A binder for this site on a bacterial DUF3303 domain-containing protein faced a problem of mixed chemistry. The surface, largely helical, set aromatic and aliphatic side chains beside acidic ones, so a partner had to cover the nonpolar groups without leaving the carboxylates deprived of water or polar company.

Target sequence: MLFVAEYDLRWEDVDNAIAKRLEWSEHMPEGFRFIGEYIWPDHEPAFRGVAIFEADSVEAVNSFVLHYGSTLRMRVHPASDVLSAIASTTGQRVPSKPMHTRRSQKRKKPSS

Starting binder, a 64-residue minibinder: KVFHTESKPMTIFILKAIIRAAAKGLISKKSAKKHALELIEENKDNFTEEEVKYLQELARESLS

Predicted complex (target, then binder):
């Protein structure tokens, strides 16, 4: 199931938030997967951020929220991609033709 | 891999935050050193060889 977590990060919490994120990478439960993580500077608070993730259980979502505790003011929402939401509303699968993806030229990842 | 490619100022900001977090006991020095060196390696193309060696030595000395 897809989720969006949005959060605020104060300057005084930066070091703890980084430590928590590093610990999470070492102890991420099965059934939890990041799709994307993004932060940006803001006037107040110091940063805002969003994590898009999949979780197989409420326990996995709660583990993520509780791992940070008060370090991040986190708000979690169930989410759907737009095409899945349309299909659920109409009761009809969207017959898709291959979409031309004109994504930015920097979509290529370096080889590892 | 925790860190993506970052700008030079952001890379330095994160490195210093890792070092401070370890100094405060928020993460072990061993874990902090591993992640600091990974951060530098992932972003080494944004720095000169001399800068990379300096950052690596800073991490090793601060997190020993």
């Amino acid at each position: 199931m897809l989720f969006v977590a949005e959060y605020d990060l104060r300057w005084e919490d930066v070091d703890n938030a980084i430590a928590k994120r590093l610990e999470w990478s070492e102890h991420m439960p099965e059934g939890f997967r990041f799709i994307g993580e993004y932060i940006w500077p803001d006037h107040e608070p110091a940063f805002r951020g969003v994590a898009i993730f999949e979780a197989d259980s409420v326990e996995a979502v709660n583990s993520f929220v509780l791992h940070y505790g008060s370090t991040l003011r986190m708000r979690v929402h169930p989410a759907s991609d737009v095409l899945s939401a349309i299909a659920s509303t109409t009761g009809q699968r969207v017959p898709s033709k291959p979409m031309h993806t004109r994504r930015s030229q920097k979509r290529k990842k370096p080889s590892s | 891999k925790v860190f993506h490619t970052e700008s030079k100022p952001m890379t330095i900001f994160i490195l210093k935050a890792i070092i401070r977090a370890a100094a405060k006991g928020l993460i072990s020095k061993k874990s902090a050193k591993k992640h600091a060196l990974e951060l530098i390696e992932e972003n080494k193309d944004n720095f000169t060889e001399e800068e990379v060696k300096y950052l690596q030595e800073l991490a090793r000395e601060s997190l020993s």

All structures and changes in binding described here were computed predictions, not experimental observations.

At the outset, the binder's first helix laid F13 against target W11, V14 and F47, while R20 and K24 formed salt bridges with target D15. Binder L26 and I27, in the following loop, covered target D15, N16, A19 and L22. From the second helix, S31 and H35 hydrogen-bonded to target E26. Each design was made from, and compared with, the best one so far, called the reference.

The first design changed E to N at binder position 42, and predicted affinity was essentially maintained. Neither side chain made steady contact with the target from this part of the second helix, which probably explained why removing the charge mattered little. The starting binder remained the reference.

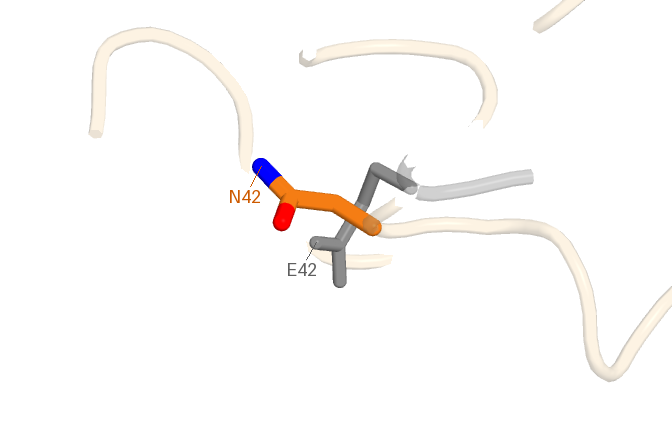
E to N at position 42, with the old side chain gray and the new orange; target residues, blue in close-ups, were too distant to be drawn. Dashes in these pictures mark polar contacts in a single prediction; the discussion ignores those that don't recur across predictions.

Against the reference, a design with F to Y at position 13, A to H at 17 and I to Y at 18 was predicted to bind far more weakly. It could not be placed reliably on the target. All three substitutions added bulk and polarity to the first helix, where F13 had met a nonpolar patch and the other two residues had grazed the surface. Crowding was plausible, but no single substitution could be blamed.

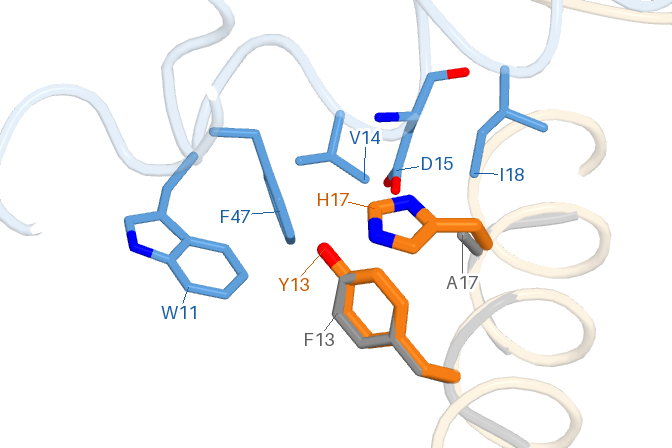
F to Y at position 13 and A to H at 17, overlaid on the earlier pose beside target W11, V14, D15, I18 and F47.

Combining F to A at position 13, L to E at 26 and I to V at 27 amounted to a large loss in predicted binding. No dependable binding geometry emerged. Alanine removed the ring that had rested on target W11, V14 and F47, and glutamate put a negative charge where leucine had touched target D15. Either might have been costly, though their effects were not separated.

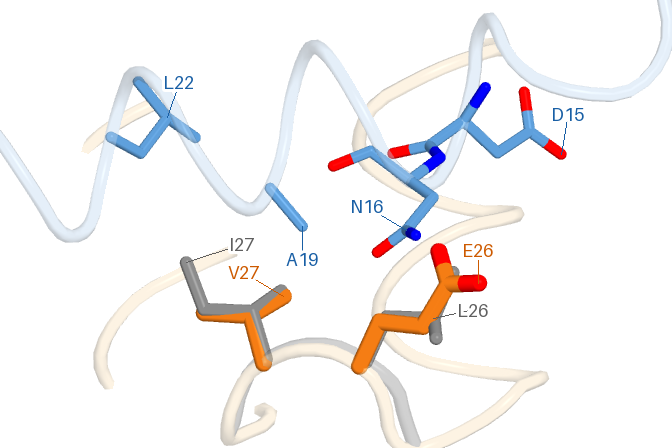
L to E at position 26 and I to V at 27, overlaid on the earlier pose beside target D15, N16, A19 and L22.

With H to F at position 35, the computed strength of binding shrank. This second-helix histidine had both leaned on target L22 and hydrogen-bonded to target E26. The variant's placement was uncertain, but phenylalanine offered a ring with no donor group, so the missing hydrogen bond was a reasonable explanation.

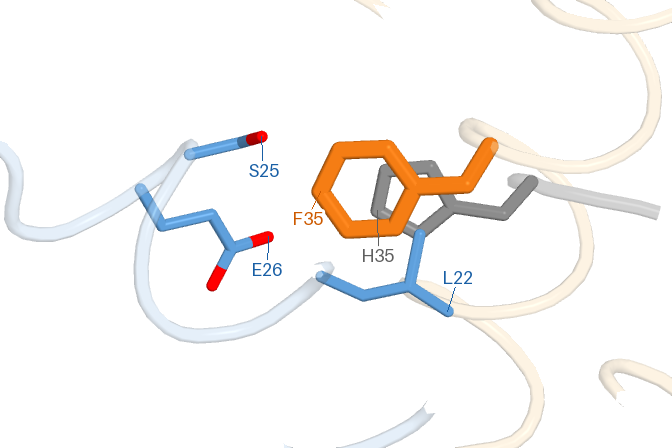
H to F at position 35, with target L22, S25 and E26.

The predicted affinity conferred by I to V at position 27 exceeded that of the reference. Isoleucine had reached from the loop to target A19 and L22, whereas valine, one carbon smaller, kept only L22. Elsewhere, binder M10 gained packing against target I39, and binder I18 against target I18. The smaller side chain may have let the first helix settle more closely. This design became the reference.

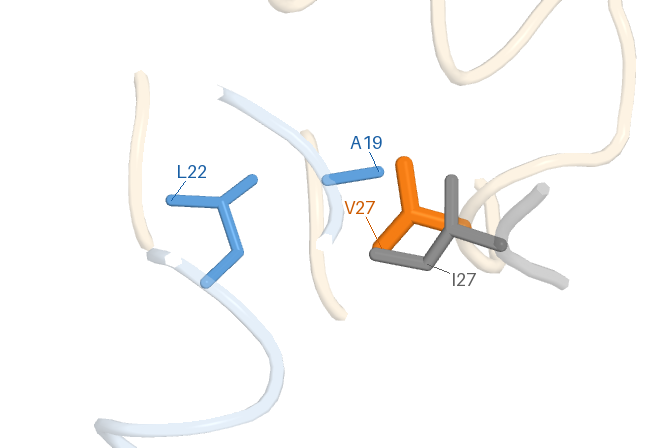
I to V at position 27, with target A19 and L22.

The next design carried S to G at position 7, F to A at 13 and H to E at 35, and predicted affinity worsened greatly. Its arrangement on the target was unresolved. It lacked the aromatic contact of the first helix and offered target E26 a like charge in place of a hydrogen-bond partner, two plausible liabilities that could not be disentangled from the loop substitution.

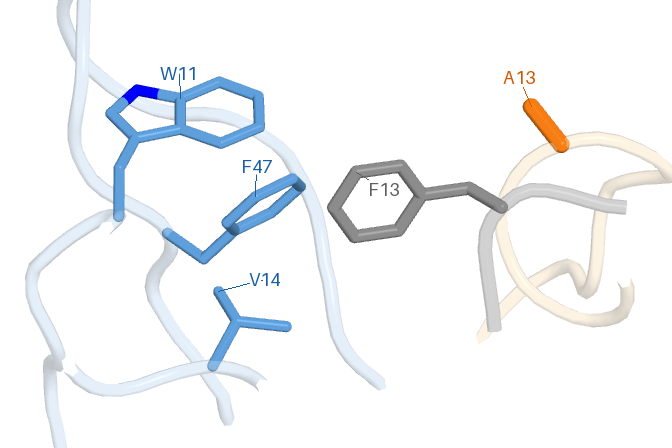
F to A at position 13, overlaid on the earlier pose beside target W11, V14 and F47.

Compared with the reference, S to G at position 7 alone gave weaker modelled binding. Neither residue touched the target consistently, so the contacts did not explain the result. Glycine may have made this binder loop more flexible and more costly to order.

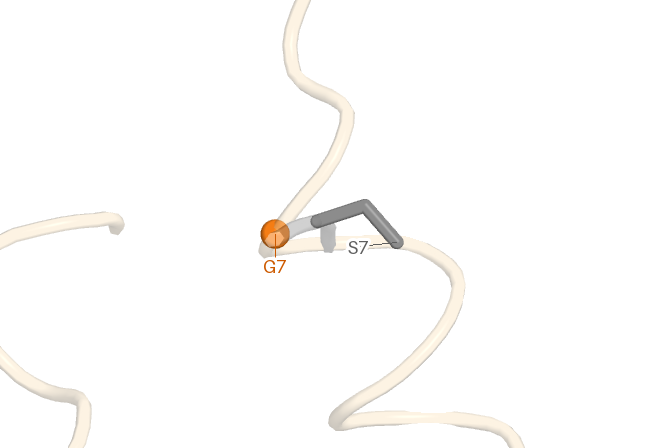
S to G at position 7, with no target residue near enough to be drawn.

Taken together, I to M at position 18, L to E at 26 and E to N at 42 were a heavy loss for predicted binding. The new contacts could not be assigned with confidence. Binder I18 had fitted against target I18 and L22, and binder L26 against target D15 and N16. Since the substitution at 42 had earlier been neutral, suspicion fell on the more flexible methionine, the acid beside target D15, or both.

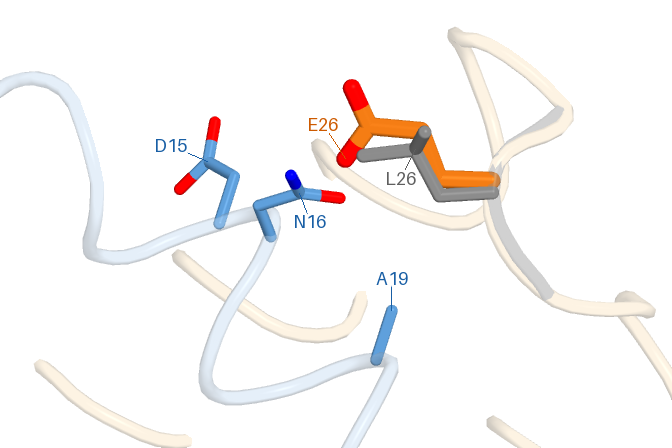
L to E at position 26, overlaid on the earlier pose beside target D15, N16 and A19.

For the design with K to S at position 1, H to E at 4 and S to I at 31, the computed strength of binding grew markedly. Binder K1 and H4 had only brushed the target, and their replacements made no lasting contact. In the second helix, S31 had by now only a glancing contact with target E26, whereas isoleucine packed against it, plausibly using the methylene groups beneath the carboxylate. Binder V2 also gained packing on target R21, and binder V27 on target A19 and E23. This comparison alone could not divide the credit, and all three substitutions passed into the new reference.

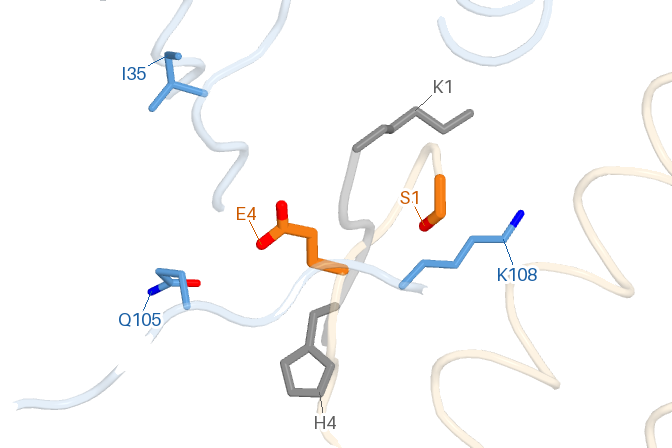
K to S at position 1 and H to E at 4, with the old binder overlaid on the new pose near target I35, Q105 and K108.

A further design changed H to Y at position 35, and predicted affinity held about level. Tyrosine preserved the contact with target L22 and the hydrogen bond to target E26, and added packing on target S25 and E26. Unlike phenylalanine, it carried a donor, which suggested that the polar bond mattered more than extra surface. The reference kept histidine.

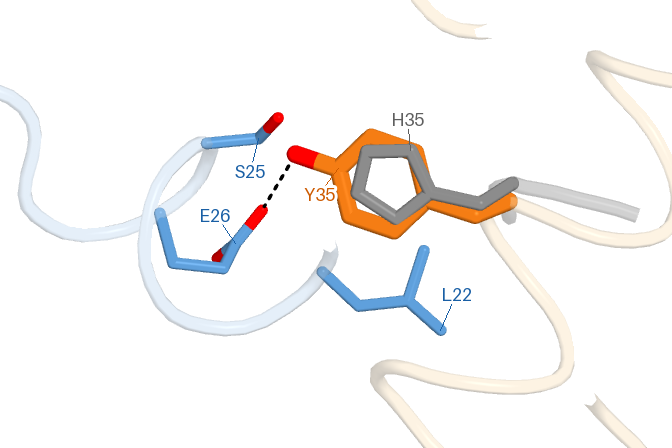
H to Y at position 35, with target L22, S25 and E26.

Set against the reference, S to M at position 1, V to I at 27 and I to S at 31 gave far weaker predicted binding. Methionine scarcely reached target R21, isoleucine kept target A19 but lost E23, and serine traded packing on target E26 for a hydrogen bond. Binder V2 and I18 lost their packing on target R21 and I18, respectively, and a salt bridge from binder K34 to target E26 disappeared. The interface seemed to loosen well beyond the substituted sites.

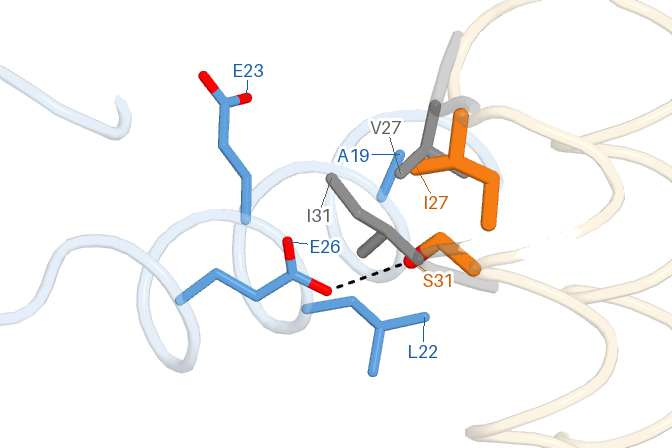
V to I at position 27 and I to S at 31, with target A19, L22, E23 and E26.

The affinity expected from I to W at position 18 trailed far behind that of the reference. The binder's isoleucine had nestled against target I18 and L22, and no trustworthy complex was obtained with tryptophan. The broad, rigid indole was probably too large for a space that suited a compact aliphatic group.

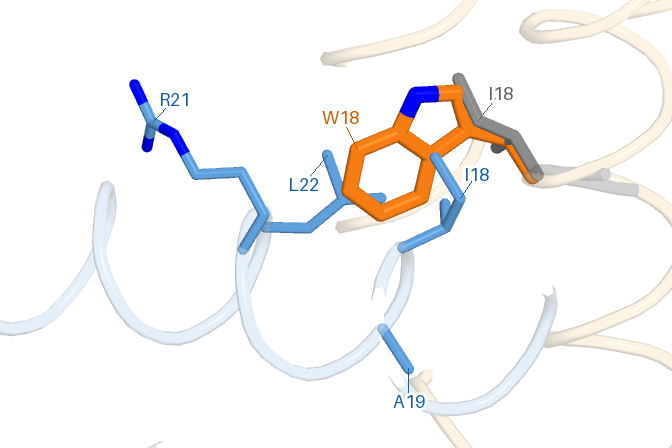
I to W at binder position 18, overlaid on the earlier pose beside target I18, A19, R21 and L22.

Another design introduced I to A at position 18, A to I at 21 and L to F at 26, and predicted affinity fell sharply. Where it would sit was unclear. It removed volume facing target I18 and L22 while adding volume near target D15 and N16, so a gap, a clash or both could have resulted, even though every side chain remained nonpolar.

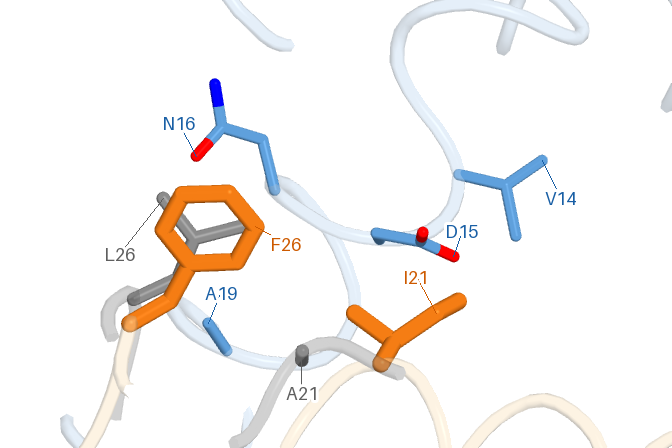
L to F at position 26 and A to I at 21, overlaid on the earlier pose beside target V14, D15, N16 and A19.

Relative to the reference, I to S at position 31 alone was far weaker in modelled binding. Serine hydrogen-bonded to target E26 instead of packing against it, while binder V2 lost its contact with target R21 and binder V27 its contact with target E23. This reversal isolated I31 as an important contributor. A surface hydrogen bond, formed in competition with water, was apparently worth less here than nonpolar bulk that supported the surrounding fit.

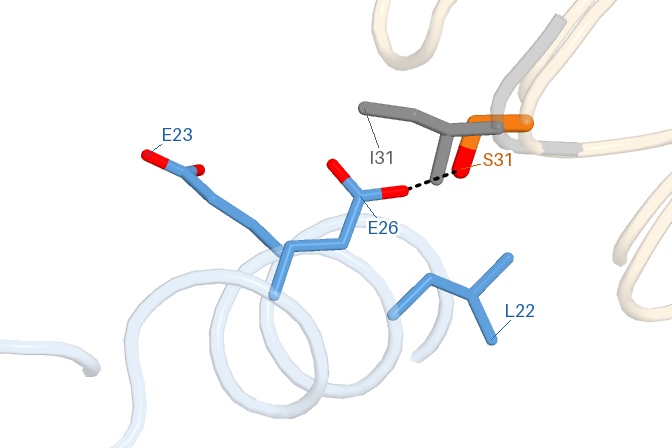
I to S at position 31, with target L22, E23 and E26.

Changing A to Y at position 17 proved a large loss for computed binding. Alanine had lightly touched target V14, D15 and I18. Tyrosine packed on the first two, but the binder shifted, and its F13, I18 and A21 lost their contacts with target V14, I18 and D15, respectively. The ring seemed to act as a wedge under the first helix.

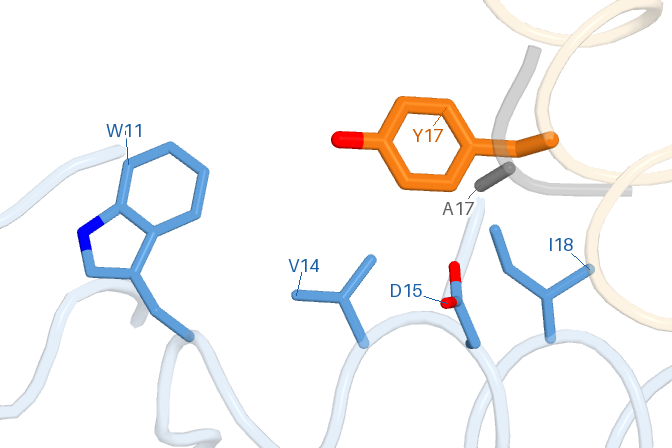
A to Y at position 17, with target W11, V14, D15 and I18.

With A to V at position 32, the predicted strength of binding dropped steeply. Both residues merely skimmed target L22, so the local contacts offered no explanation. Farther away, binder F13 lost target V14 and binder A21 lost target D15. The branched valine, less favorable in a helix than alanine, may have disturbed how the binder's helices sat together.

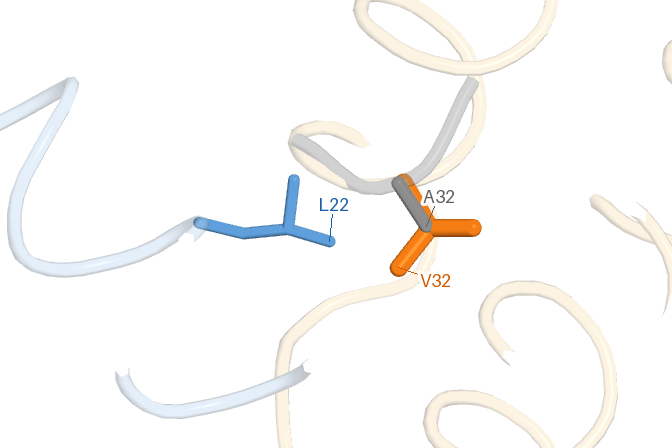
A to V at position 32, with target L22.

The modelled affinity conferred by R to L at position 20 fell far short of that of the reference. Arginine had lain against target D15 and formed a salt bridge with it. Leucine instead met target I18, A19 and L22, with the binder in a different orientation. The charge pair had probably helped fix the register of the helix, which a nonpolar side chain could not do in the same way.

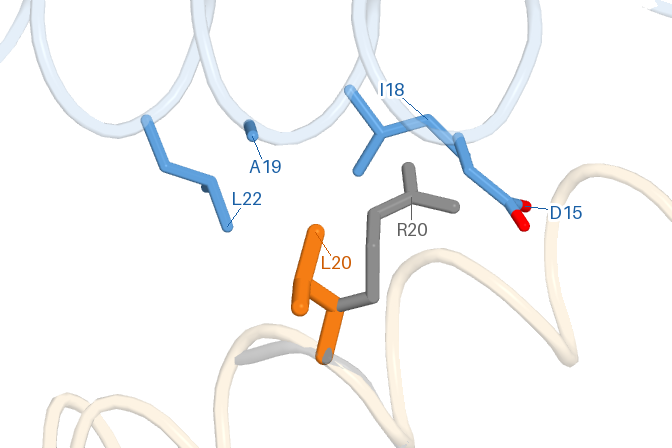
R to L at position 20, with the old binder overlaid on the new pose near target D15, I18, A19 and L22.

The following design joined I to V at position 18, K to Y at 34 and H to N at 35, and predicted affinity worsened severely. Valine still touched target I18 and L22, and asparagine still touched target L22. However, tyrosine made no stable contact, and target E26 lost both its salt bridge and its hydrogen bond. That double loss was a likely cause, although the smaller valine might also have contributed.

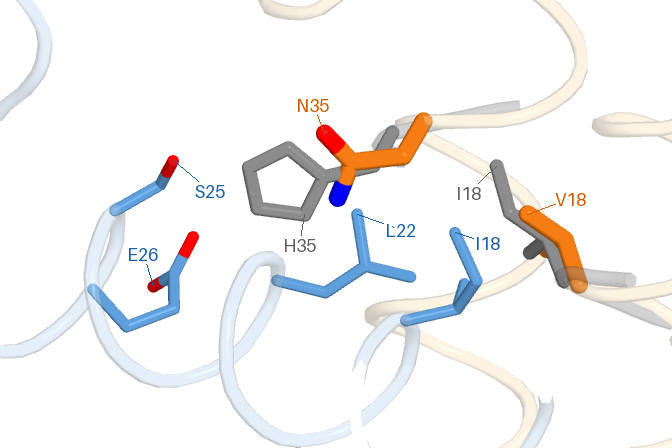
I to V at binder position 18 and H to N at 35, with target I18, L22, S25 and E26.

Beside the reference, V to L at position 27 was weaker in predicted binding. Leucine retained target A19 and E23 and added L22, but the binder shifted and its I18 came away from target I18. As with isoleucine, a larger residue in this loop appeared to come at the expense of packing by the first helix.

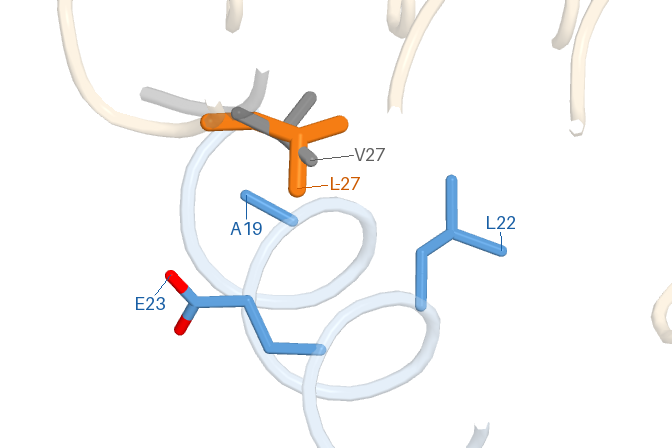
V to L at position 27, with target A19, L22 and E23.

The best design overall carried K to S at position 1, H to E at 4, I to V at 27 and S to I at 31. It was predicted to bind far better than the starting binder, and its interface was modelled with confidence.

Final sequence: SVFETESKPMTIFILKAIIRAAAKGLVSKKIAKKHALELIEENKDNFTEEEVKYLQELARESLS

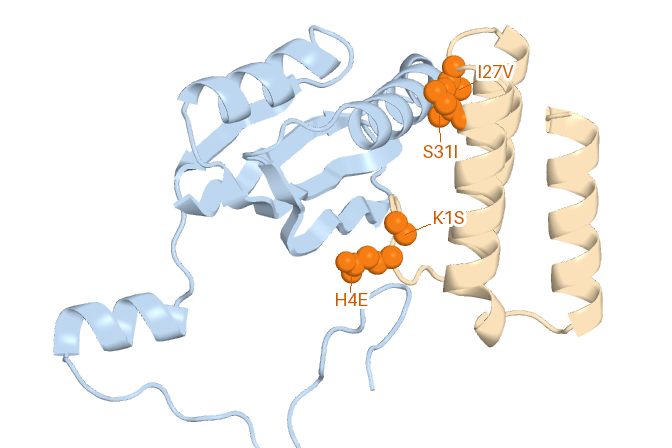
The whole final complex, with the target pale blue, the binder pale orange and the side chains that differed from the start as orange spheres.

The predictions favored a closely fitted nonpolar core on the binder: F13 against target W11, V14 and F47, supported by M10, with F3 and a medium-sized aliphatic I18 against target I18 and L22. They preferred valine to its larger relatives at binder position 27, and isoleucine to serine at 31. They also favored partners for the two flanking acids: binder R20 and K24 for target D15, and binder K34 with a hydrogen-bonding ring at 35, either histidine or tyrosine, for target E26.

Single substitutions argued against enlarging the binder's alanines at 17 and 32, and against tryptophan at 18, leucine at 20, phenylalanine at 35 and glycine at 7. Removing the ring at 13 and placing acids at 26 or 35 also looked unfavorable, though these were tested only in combination. In the predicted complexes, added bulk was useful only where it left the neighboring contacts seated.